The site on this target, a PTS EIIA type-2 domain-containing protein from Schleiferilactobacillus, posed a problem of mixed chemistry. Its helices and loops set glutamate, glutamine and serine beside leucine and proline, so a binder had to cover greasy surface while replacing the water around polar groups. All structures and binding effects here were predicted by computation, and none was measured.

Target sequence: MNGMIVELRPVATTEYQTVLRSVGHFLAARQLAPTAEAFVQQVQPWPQNTASIMQQGIRVVTYAPPASADPRIVTAPLINELSFQRADRVPLWLVVVLVGQDSTRQPEFIQLVQRLTNPQAAQELHQLPPSLLTAAMRRMMVRDA

Starting antibody Fv: VH: QVQLQESGPGLVKPSETLSLTCTVSGFSAGGIVIHWVRQAPGKGLEWLGVILSSGIAHYNTPFTSRLTISVDTSKNQFSLKLSSVTAADTAVYYCARILIYGVNHWGQGTLVTVSS VL: EIVLTQSPDFQSVTPKEKVTITCRASQSVIIYLHWYQQKPDQSPKLLIKHASTLESGIPSRFSGSGSGTDFTLTINSLEAEDAATYYCQQTFSTDFTFGQGTKLEIK

Predicted complex (target, then binder):
């Protein structure tokens, strides 16, 4: 399928800022960020209602590279889930990084975020192995016929 | 508490289609991911495929031409059909909910014998 | 396809001894490697997930280690009830695979 670049970066840490640094190093190695620290300082949350997504243990963030680059998604499942002492919701297990100059206007990103608000869709993703996770993310970006 | 129950005929003739049902209880129909695994007598475990409650399925490569896995969420039922069976398809068939981050649940298994 | 090769295929062991079973993957599965126990006429039972995380309700004499391609299941101070067949499984790739199994018997 011709489509959005979807990358997989599993992270084996117990601290959220280290998750972001790991993604930052991954992007810096691809010349999409000048340094991992620049990424961490500039990453932003998705600006619209994501409470249902966060309830399912997913964080969606955006990053605009300083130079023009093709949009992409970095899928960062956490090997060690983070509870943040919120026993009433699913521990953080997935960080989704939307990379693009104008991420909130990218149709594929908008479609993905909308689909992630469905608790059943989020629950299915949580049950998938890493290789199927990226395939499912690609499918969630495709508009229905 | 999740319960999985396989059902279907214990005997299937060669060249026919093996057809099994897995009934899931303890969860609502949505958001469930079900795997099928089989074990030939005296042999190891063999993964057949997985289906999401949305109906999207992934099959183990050798089975892609013969295997269909489907779901009926209104009945909380998952189905397996394996066409053109031979004696090599004789096995105990399991449905399972394999959760990488959580609880792992298997059905009791059902033996299917392929014989004339 | 990721092939998992277990060693040994069979081992006869004395109670209270330490038992080590290995699983080698044909390519890296990071830590997405799991261990199951199966007793005759029973469904497989998950022991260890993600290489080293003990499943709830599993005795502490079981432990797992490894990452990448080389993984080990250890049973410290074997008990008679541990006589079973043990399988490794990877869930990293699209096609899940199981190792061929290791049968443990009590002397």
């Amino acid at each position: 399928m011709n489509g959005m670049i979807v990358e997989l970066r599993p992270v084996a840490t117990t601290e959220y800022q280290t998750v972001l640094r790991s993604v930052g190093h991954f992007l810096a190695a691809r010349q999409l960020a000048p340094t991992a620290e620049a990424f961490v300082q500039q990453v932003q949350p998705w600006p619209q209602n994501t409470a249902s997504i966060m309830q399912q243990g997913i964080r969606v963030v955006t990053y605009a590279p300083p130079a023009s680059a093709d949009p992409r998604i970095v899928t960062a499942p956490l090997i060690n889930e983070l509870s943040f002492q919120r026993a009433d919701r699913v521990p953080l297990w997935l960080v989704v990084v939307l990379v693009g100059q104008d991420s909130t206007r990218q149709p594929e990103f908008i479609q993905l975020v909308q689909r992630l608000t469905n608790p059943q869709a989020a629950q299915e993703l949580h049950q998938l192995p890493p290789s199927l996770l990226t395939a499912a993310m690609r499918r969630m970006m495709v508009r229905d016929a | 508490q999740v319960q999985l129950q396989e059902s279907g005929p214990g005997l299937v003739k060669p060249s026919e289609t093996l057809s099994l049902t897995c009934t899931v209880s303890g969860f609502s129909a949505g958001g469930i991911v079900i795997h099928w695994v089989r074990q030939a007598p005296g042999k190891g475990l063999e993964w057949l495929g997985v289906i999401l409650s949305s109906g999207i399925a992934h099959y183990n490569t050798p089975f892609t031409s013969r295997l269909t896995i489907s779901v009926d969420t209104s009945k909380n039922q998952f189905s397996l059909k394996l066409s053109s069976v031979t004696a090599a398809d004789t096995a105990v068939y399991y449905c399972a909910r394999i959760l990488i981050y959580g609880v792992n649940h298997w059905g009791q298994g059902t033996l299917v014998t392929v014989s004339s | 396809e990721i092939v998992l090769t277990q060693s040994p295929d069979f081992q006869s062991v004395t109670p209270k001894e330490k038992v080590t079973i290995t699983c080698r993957a044909s390519q890296s599965v990071i830590i997405y490697l799991h261990w199951y126990q199966q007793k005759p006429d029973q469904s497989p039972k998950l022991l260890i997930k993600h290489a080293s995380t003990l499943e709830s309700g599993i005795p502490s004499r079981f432990s797992g280690s490894g990452s990448g391609t080389d993984f080990t299941l250890t049973i410290n101070s074997l008990e008679a009830e541990d006589a079973a067949t043990y399988y490794c499984q990877q869930t990293f790739s699209t096609d899940f695979t199981f190792g061929q199994g290791t049968k443990l018997e009590i002397k």

Binder residues are marked HC for the heavy chain or LC for the light chain. Numbering runs sequentially along each chain rather than following an antibody scheme.

## Trial 1: HC 31 and 54

With HC Gly31 to Asp and HC Ser54 to Ala, affinity was estimated to be lower than that of the starting design. The original residues had made backbone hydrogen bonds to target Gln127 and Glu124, respectively. The variant could not be placed reliably, leaving its contacts unknown, and the starting design remained the current lead.

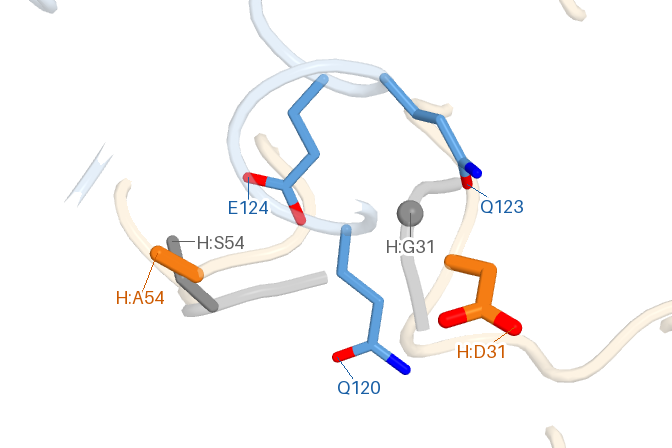
HC Gly31 to Asp and HC Ser54 to Ala, overlaid on the earlier pose, with old side chains gray, new ones orange, and target Gln120, Gln123 and Glu124 blue. Throughout, dashed lines are the polar contacts of just the one model drawn; the text follows the consensus of the predictions, so the two can differ.

## Trial 2: HC 99 and LC 92

The modelled grip of the variant with HC Leu99 to Thr and LC Phe92 to Gln neither tightened nor loosened appreciably. HC Thr99 still lay against target Gln127, and LC Gln92 kept some backbone bonding to target Ser131. HC Tyr101 gained a hydrogen bond to target Glu81 but left target Trp93 and His126. Gains and losses may have cancelled, and neither swap was kept.

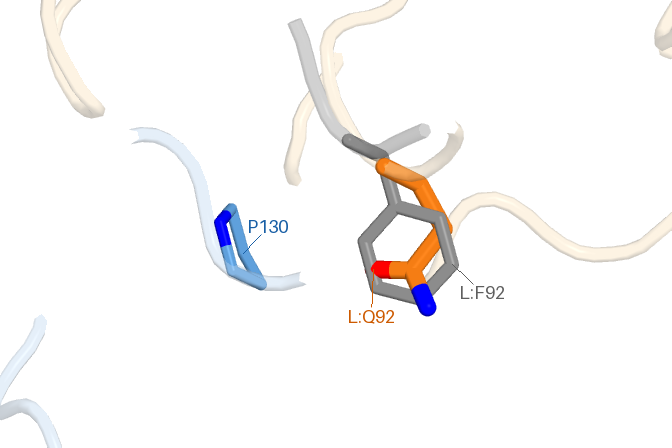
LC Phe92 to Gln beside target Pro130.

## Trial 3: HC 100

What HC Ile100 to Gln did to predicted binding was strengthen it. In CDR-H3, isoleucine had rested on target Pro129, whereas glutamine only brushed the target from His126 to Pro130. A polar side chain may have suited this stretch, but the contacts did not explain the gain. This became the current lead.

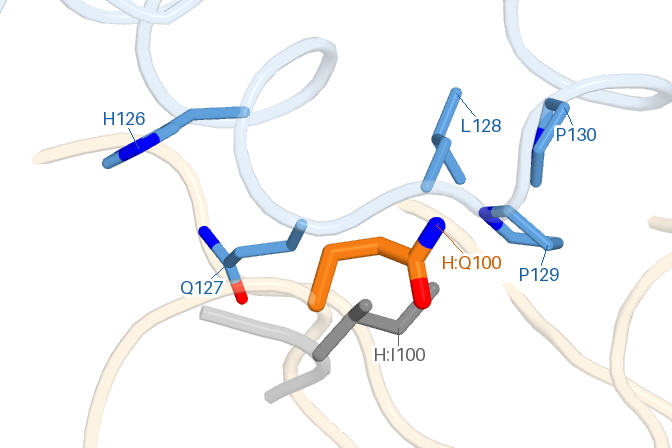
HC Ile100 to Gln alongside target His126 through Pro130.

## Trial 4: HC 32 and LC 50

The short version for HC Ile32 to Val with LC His50 to Ala: worse predicted binding. HC 32 only grazed the target either way. LC His50, however, had leaned on target Ile79, and alanine made no lasting contact. That lost packing was a plausible cause, and the pair was dropped.

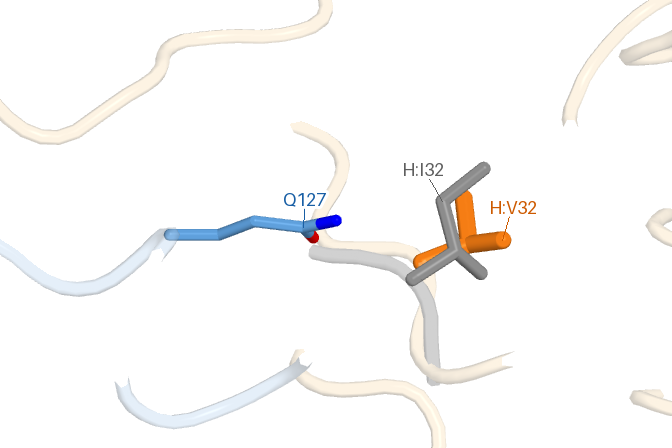
HC Ile32 to Val near target Gln127.

## Trial 5: HC 30

With HC Gly30 to Thr applied, binding was expected to be reduced. In CDR-H1, glycine had skimmed target Gln120 and Gln123, while threonine settled against Gln120. The added packing offered no explanation for the decline, and the current lead stood.

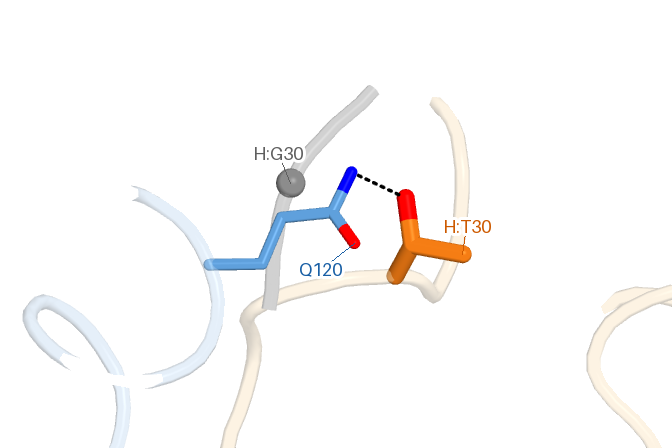
HC Gly30 to Thr near target Gln120, with the old binder overlaid on the new pose.

## Trial 6: HC 31 and 53

The sequence containing HC Gly31 to Ala and HC Ser53 to Thr was predicted to bind far more loosely. The glycine backbone had hydrogen-bonded to target Gln123 and Gln127, and the serine had held target Glu124 through backbone and hydroxyl. Added methyl groups might have crowded these bonds, but no dependable complex emerged to show it. Both swaps were discarded.

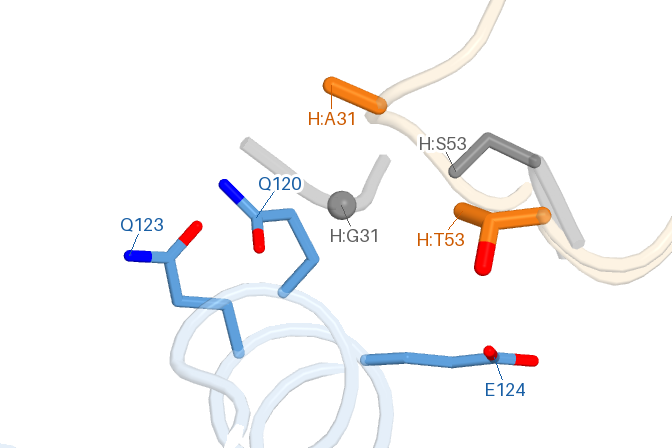
HC Gly31 to Ala and HC Ser53 to Thr with target Gln120, Gln123 and Glu124.

## Trial 7: HC 30 and 58

For HC Gly30 to Thr with HC His58 to Leu, estimated affinity was higher than that of the current lead. Histidine had contacted target Leu132, and leucine extended that packing along the helix to Ala135 and Ala136. HC Trp47 also met target Leu132, and the HC Ala57 backbone bonded to target Arg139.

HC Thr30 scarcely reached target Gln120 and had been unfavorable alone, so the gain probably came from matching leucine to a nonpolar patch. Both swaps were carried forward.

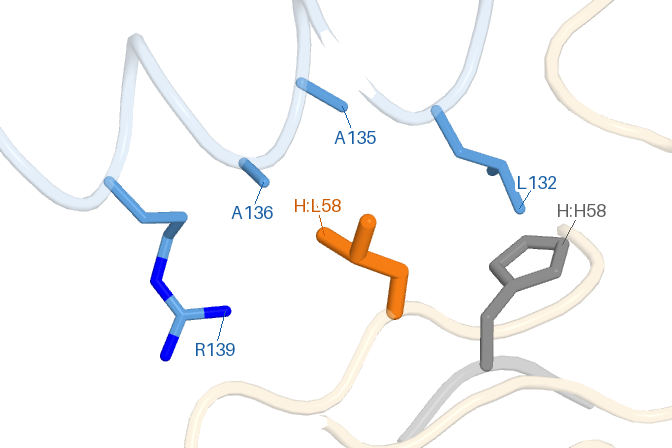
HC His58 to Leu with target Leu132, Ala135, Ala136 and Arg139.

## Trial 8: HC 54 and LC 32

With HC Ser54 to Asn and LC Tyr32 to Pro, the computed grip loosened sharply. Asparagine gave up the serine's hydrogen bonds to target Glu124, and proline lost the tyrosine's packing against target Pro10 and Pro130. Either loss could have mattered, and neither swap was retained.

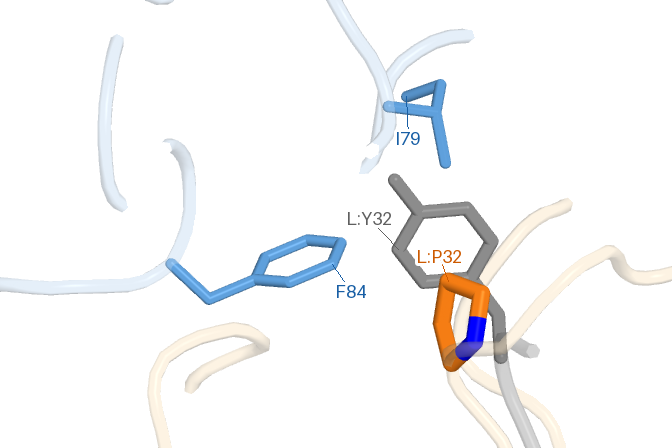
LC Tyr32 to Pro with target Ile79 and Phe84, the old binder overlaid on the new pose.

## Trial 9: HC 31 and 33

What HC Gly31 to Tyr and HC Val33 to Gln did to modelled binding was weaken it greatly. Tyrosine lay against target Gln120 and glutamine bonded to the backbone of target Glu124, but both positions lost their backbone bonds to target Gln127. HC Ser54 also released target Glu124. The larger side chains seemed to disrupt this polar network, and both were rejected.

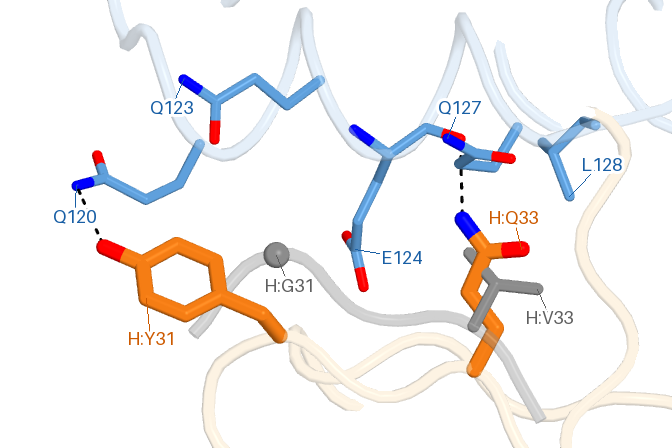
HC Gly31 to Tyr and HC Val33 to Gln with target Gln120, Glu124, Gln127 and Leu128.

## Trial 10: HC 31 and LC 94

In short, HC Gly31 to Ser with LC Thr94 to Ala gave worse predicted binding. Serine preserved the backbone bond to target Gln127, while alanine traded threonine's packing against target Ser131 for a backbone bond. These contacts gave no clear cause, and the current lead stayed.

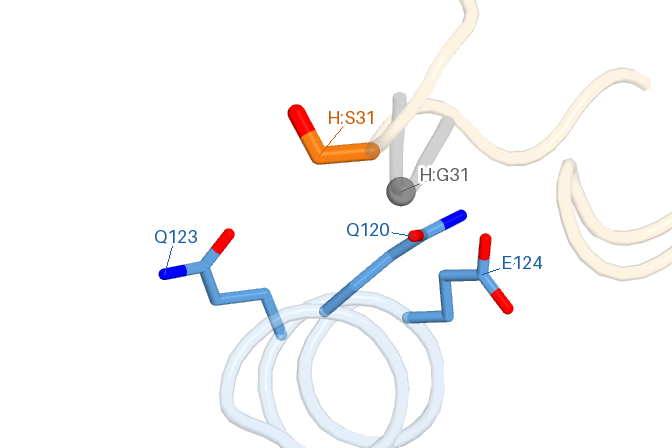
HC Gly31 to Ser near target Gln120, Gln123 and Glu124.

## Trial 11: HC 56 and 99

With HC Ile56 to Lys and HC Leu99 to His applied, binding was expected to be much reduced. Isoleucine had rested against target Arg139, but lysine found no stable contact, perhaps because like charges repelled. Histidine kept only a trace of leucine's contact with target Gln127, and HC Val33 lost its packing against target Glu124 and Leu128. The pair was set aside.

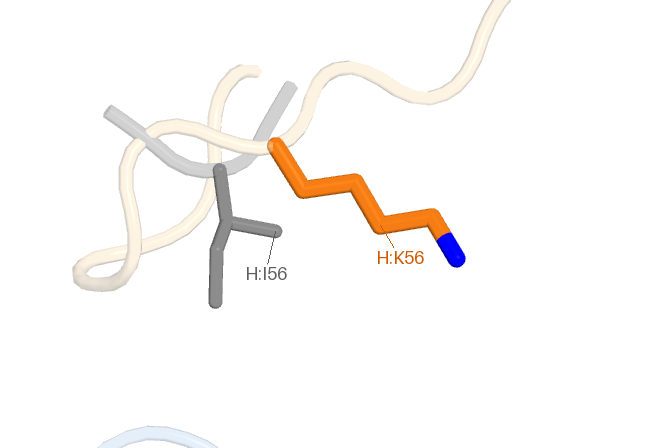
HC Ile56 to Lys, with the old binder overlaid on the new pose.

## Trial 12: HC 33 and 98

The sequence containing HC Val33 to Ile and HC Ile98 to Leu bound more loosely in the prediction. HC 98 remained marginal to the interface. HC Ile33 still covered target Glu124 and Leu128, but it and HC Gly31 lost their backbone bonds to target Gln127, suggesting little room for an extra carbon. Neither swap was kept.

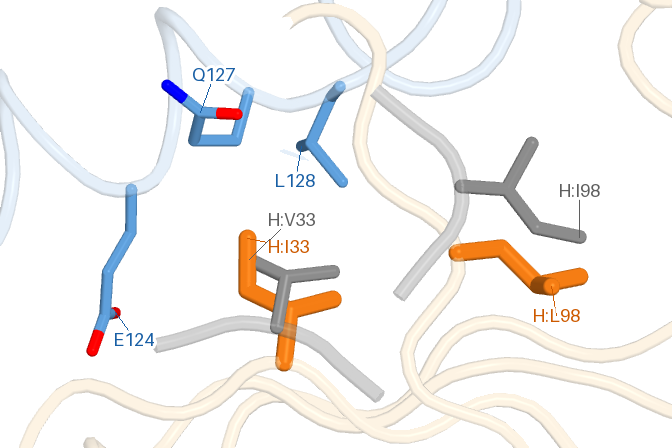
HC Val33 to Ile and HC Ile98 to Leu with target Glu124, Gln127 and Leu128.

## Trial 13: LC 94

The LC Thr94 to Ser variant's affinity was estimated to be close to that of the current lead. Threonine had pressed against target Ser131, while serine lightly touched it and target Leu132. The methyl group appeared dispensable, but threonine stayed.

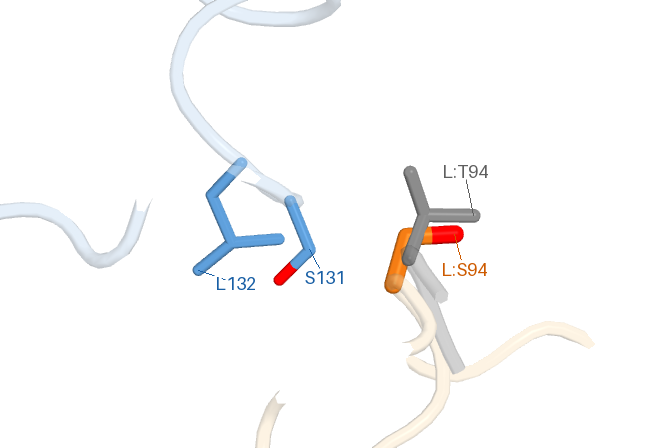
LC Thr94 to Ser beside target Ser131 and Leu132.

## Trial 14: HC 32 and 100

With HC Ile32 to Phe and HC Gln100 to Glu, the predicted grip tightened. Phenylalanine lay against target Gln127, which isoleucine had only grazed. HC 100 shifted its packing from target Pro130 to Leu128 and Pro129 and formed a backbone-to-backbone hydrogen bond with target Gln127. Closer engagement of that glutamine may explain the gain, though neither swap was tested alone. Both entered the current lead.

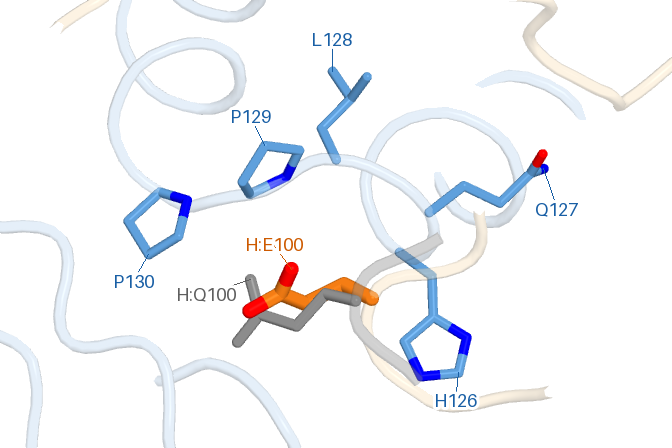
HC Gln100 to Glu alongside target His126 through Pro130.

## Trial 15: HC 98

What HC Ile98 to Leu did to computed binding was leave it essentially as it was. Both isomers merely skimmed target Gln127, although HC Gly31 lost its bond to target Gln123. This pointed to HC Ile33 as the liability in trial 12, albeit in a different background. The swap was not adopted.

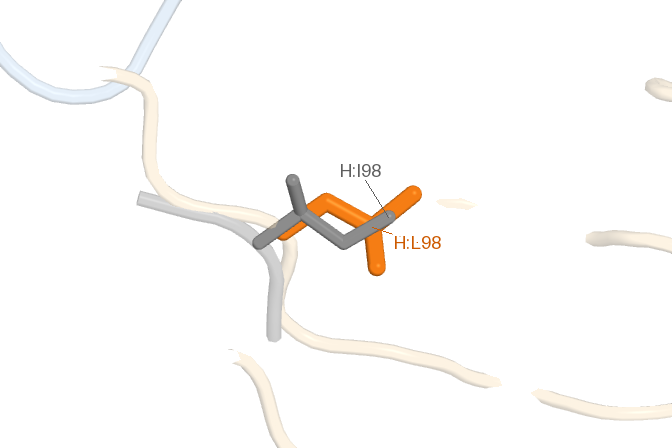
A close view of HC Ile98 to Leu.

## What the target wants

The best design combined HC Gly30 to Thr, HC Ile32 to Phe, HC His58 to Leu and HC Ile100 to Glu. It was predicted to bind far better than the start, with a confidently modelled interface.

Final sequence: VH: QVQLQESGPGLVKPSETLSLTCTVSGFSATGFVIHWVRQAPGKGLEWLGVILSSGIALYNTPFTSRLTISVDTSKNQFSLKLSSVTAADTAVYYCARILEYGVNHWGQGTLVTVSS VL: EIVLTQSPDFQSVTPKEKVTITCRASQSVIIYLHWYQQKPDQSPKLLIKHASTLESGIPSRFSGSGSGTDFTLTINSLEAEDAATYYCQQTFSTDFTFGQGTKLEIK

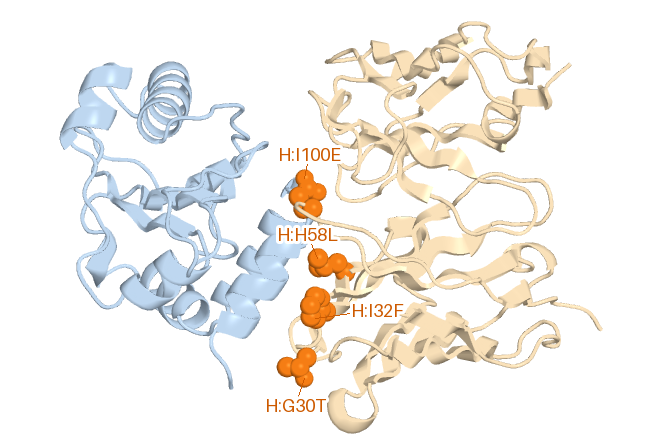
The final complex, with the target pale blue, the binder pale orange and side chains differing from the start as orange spheres.

The predictions favored a close polar fit around target Glu124 and Gln127: glycine at HC 31, compact valine at HC 33, and serine hydroxyls at HC 53 and 54. Aromatic HC Phe32 and polar HC Glu100 were favored as a pair.

They also favored nonpolar cover, with HC Leu58 over target Leu132 and Ala135. In the best model, HC Ile56 met target Arg139, HC Tyr101 met target Trp93, and the rings of LC Tyr32 and LC Phe96 covered target prolines, while the CDR-L3 backbone bonded to target Ser131.

The changes to avoid, all inferred from paired swaps, were any tested replacement of HC Gly31, extra bulk at HC 33, altering either HC serine, lysine at HC 56, and removing the rings at LC 32 or 50.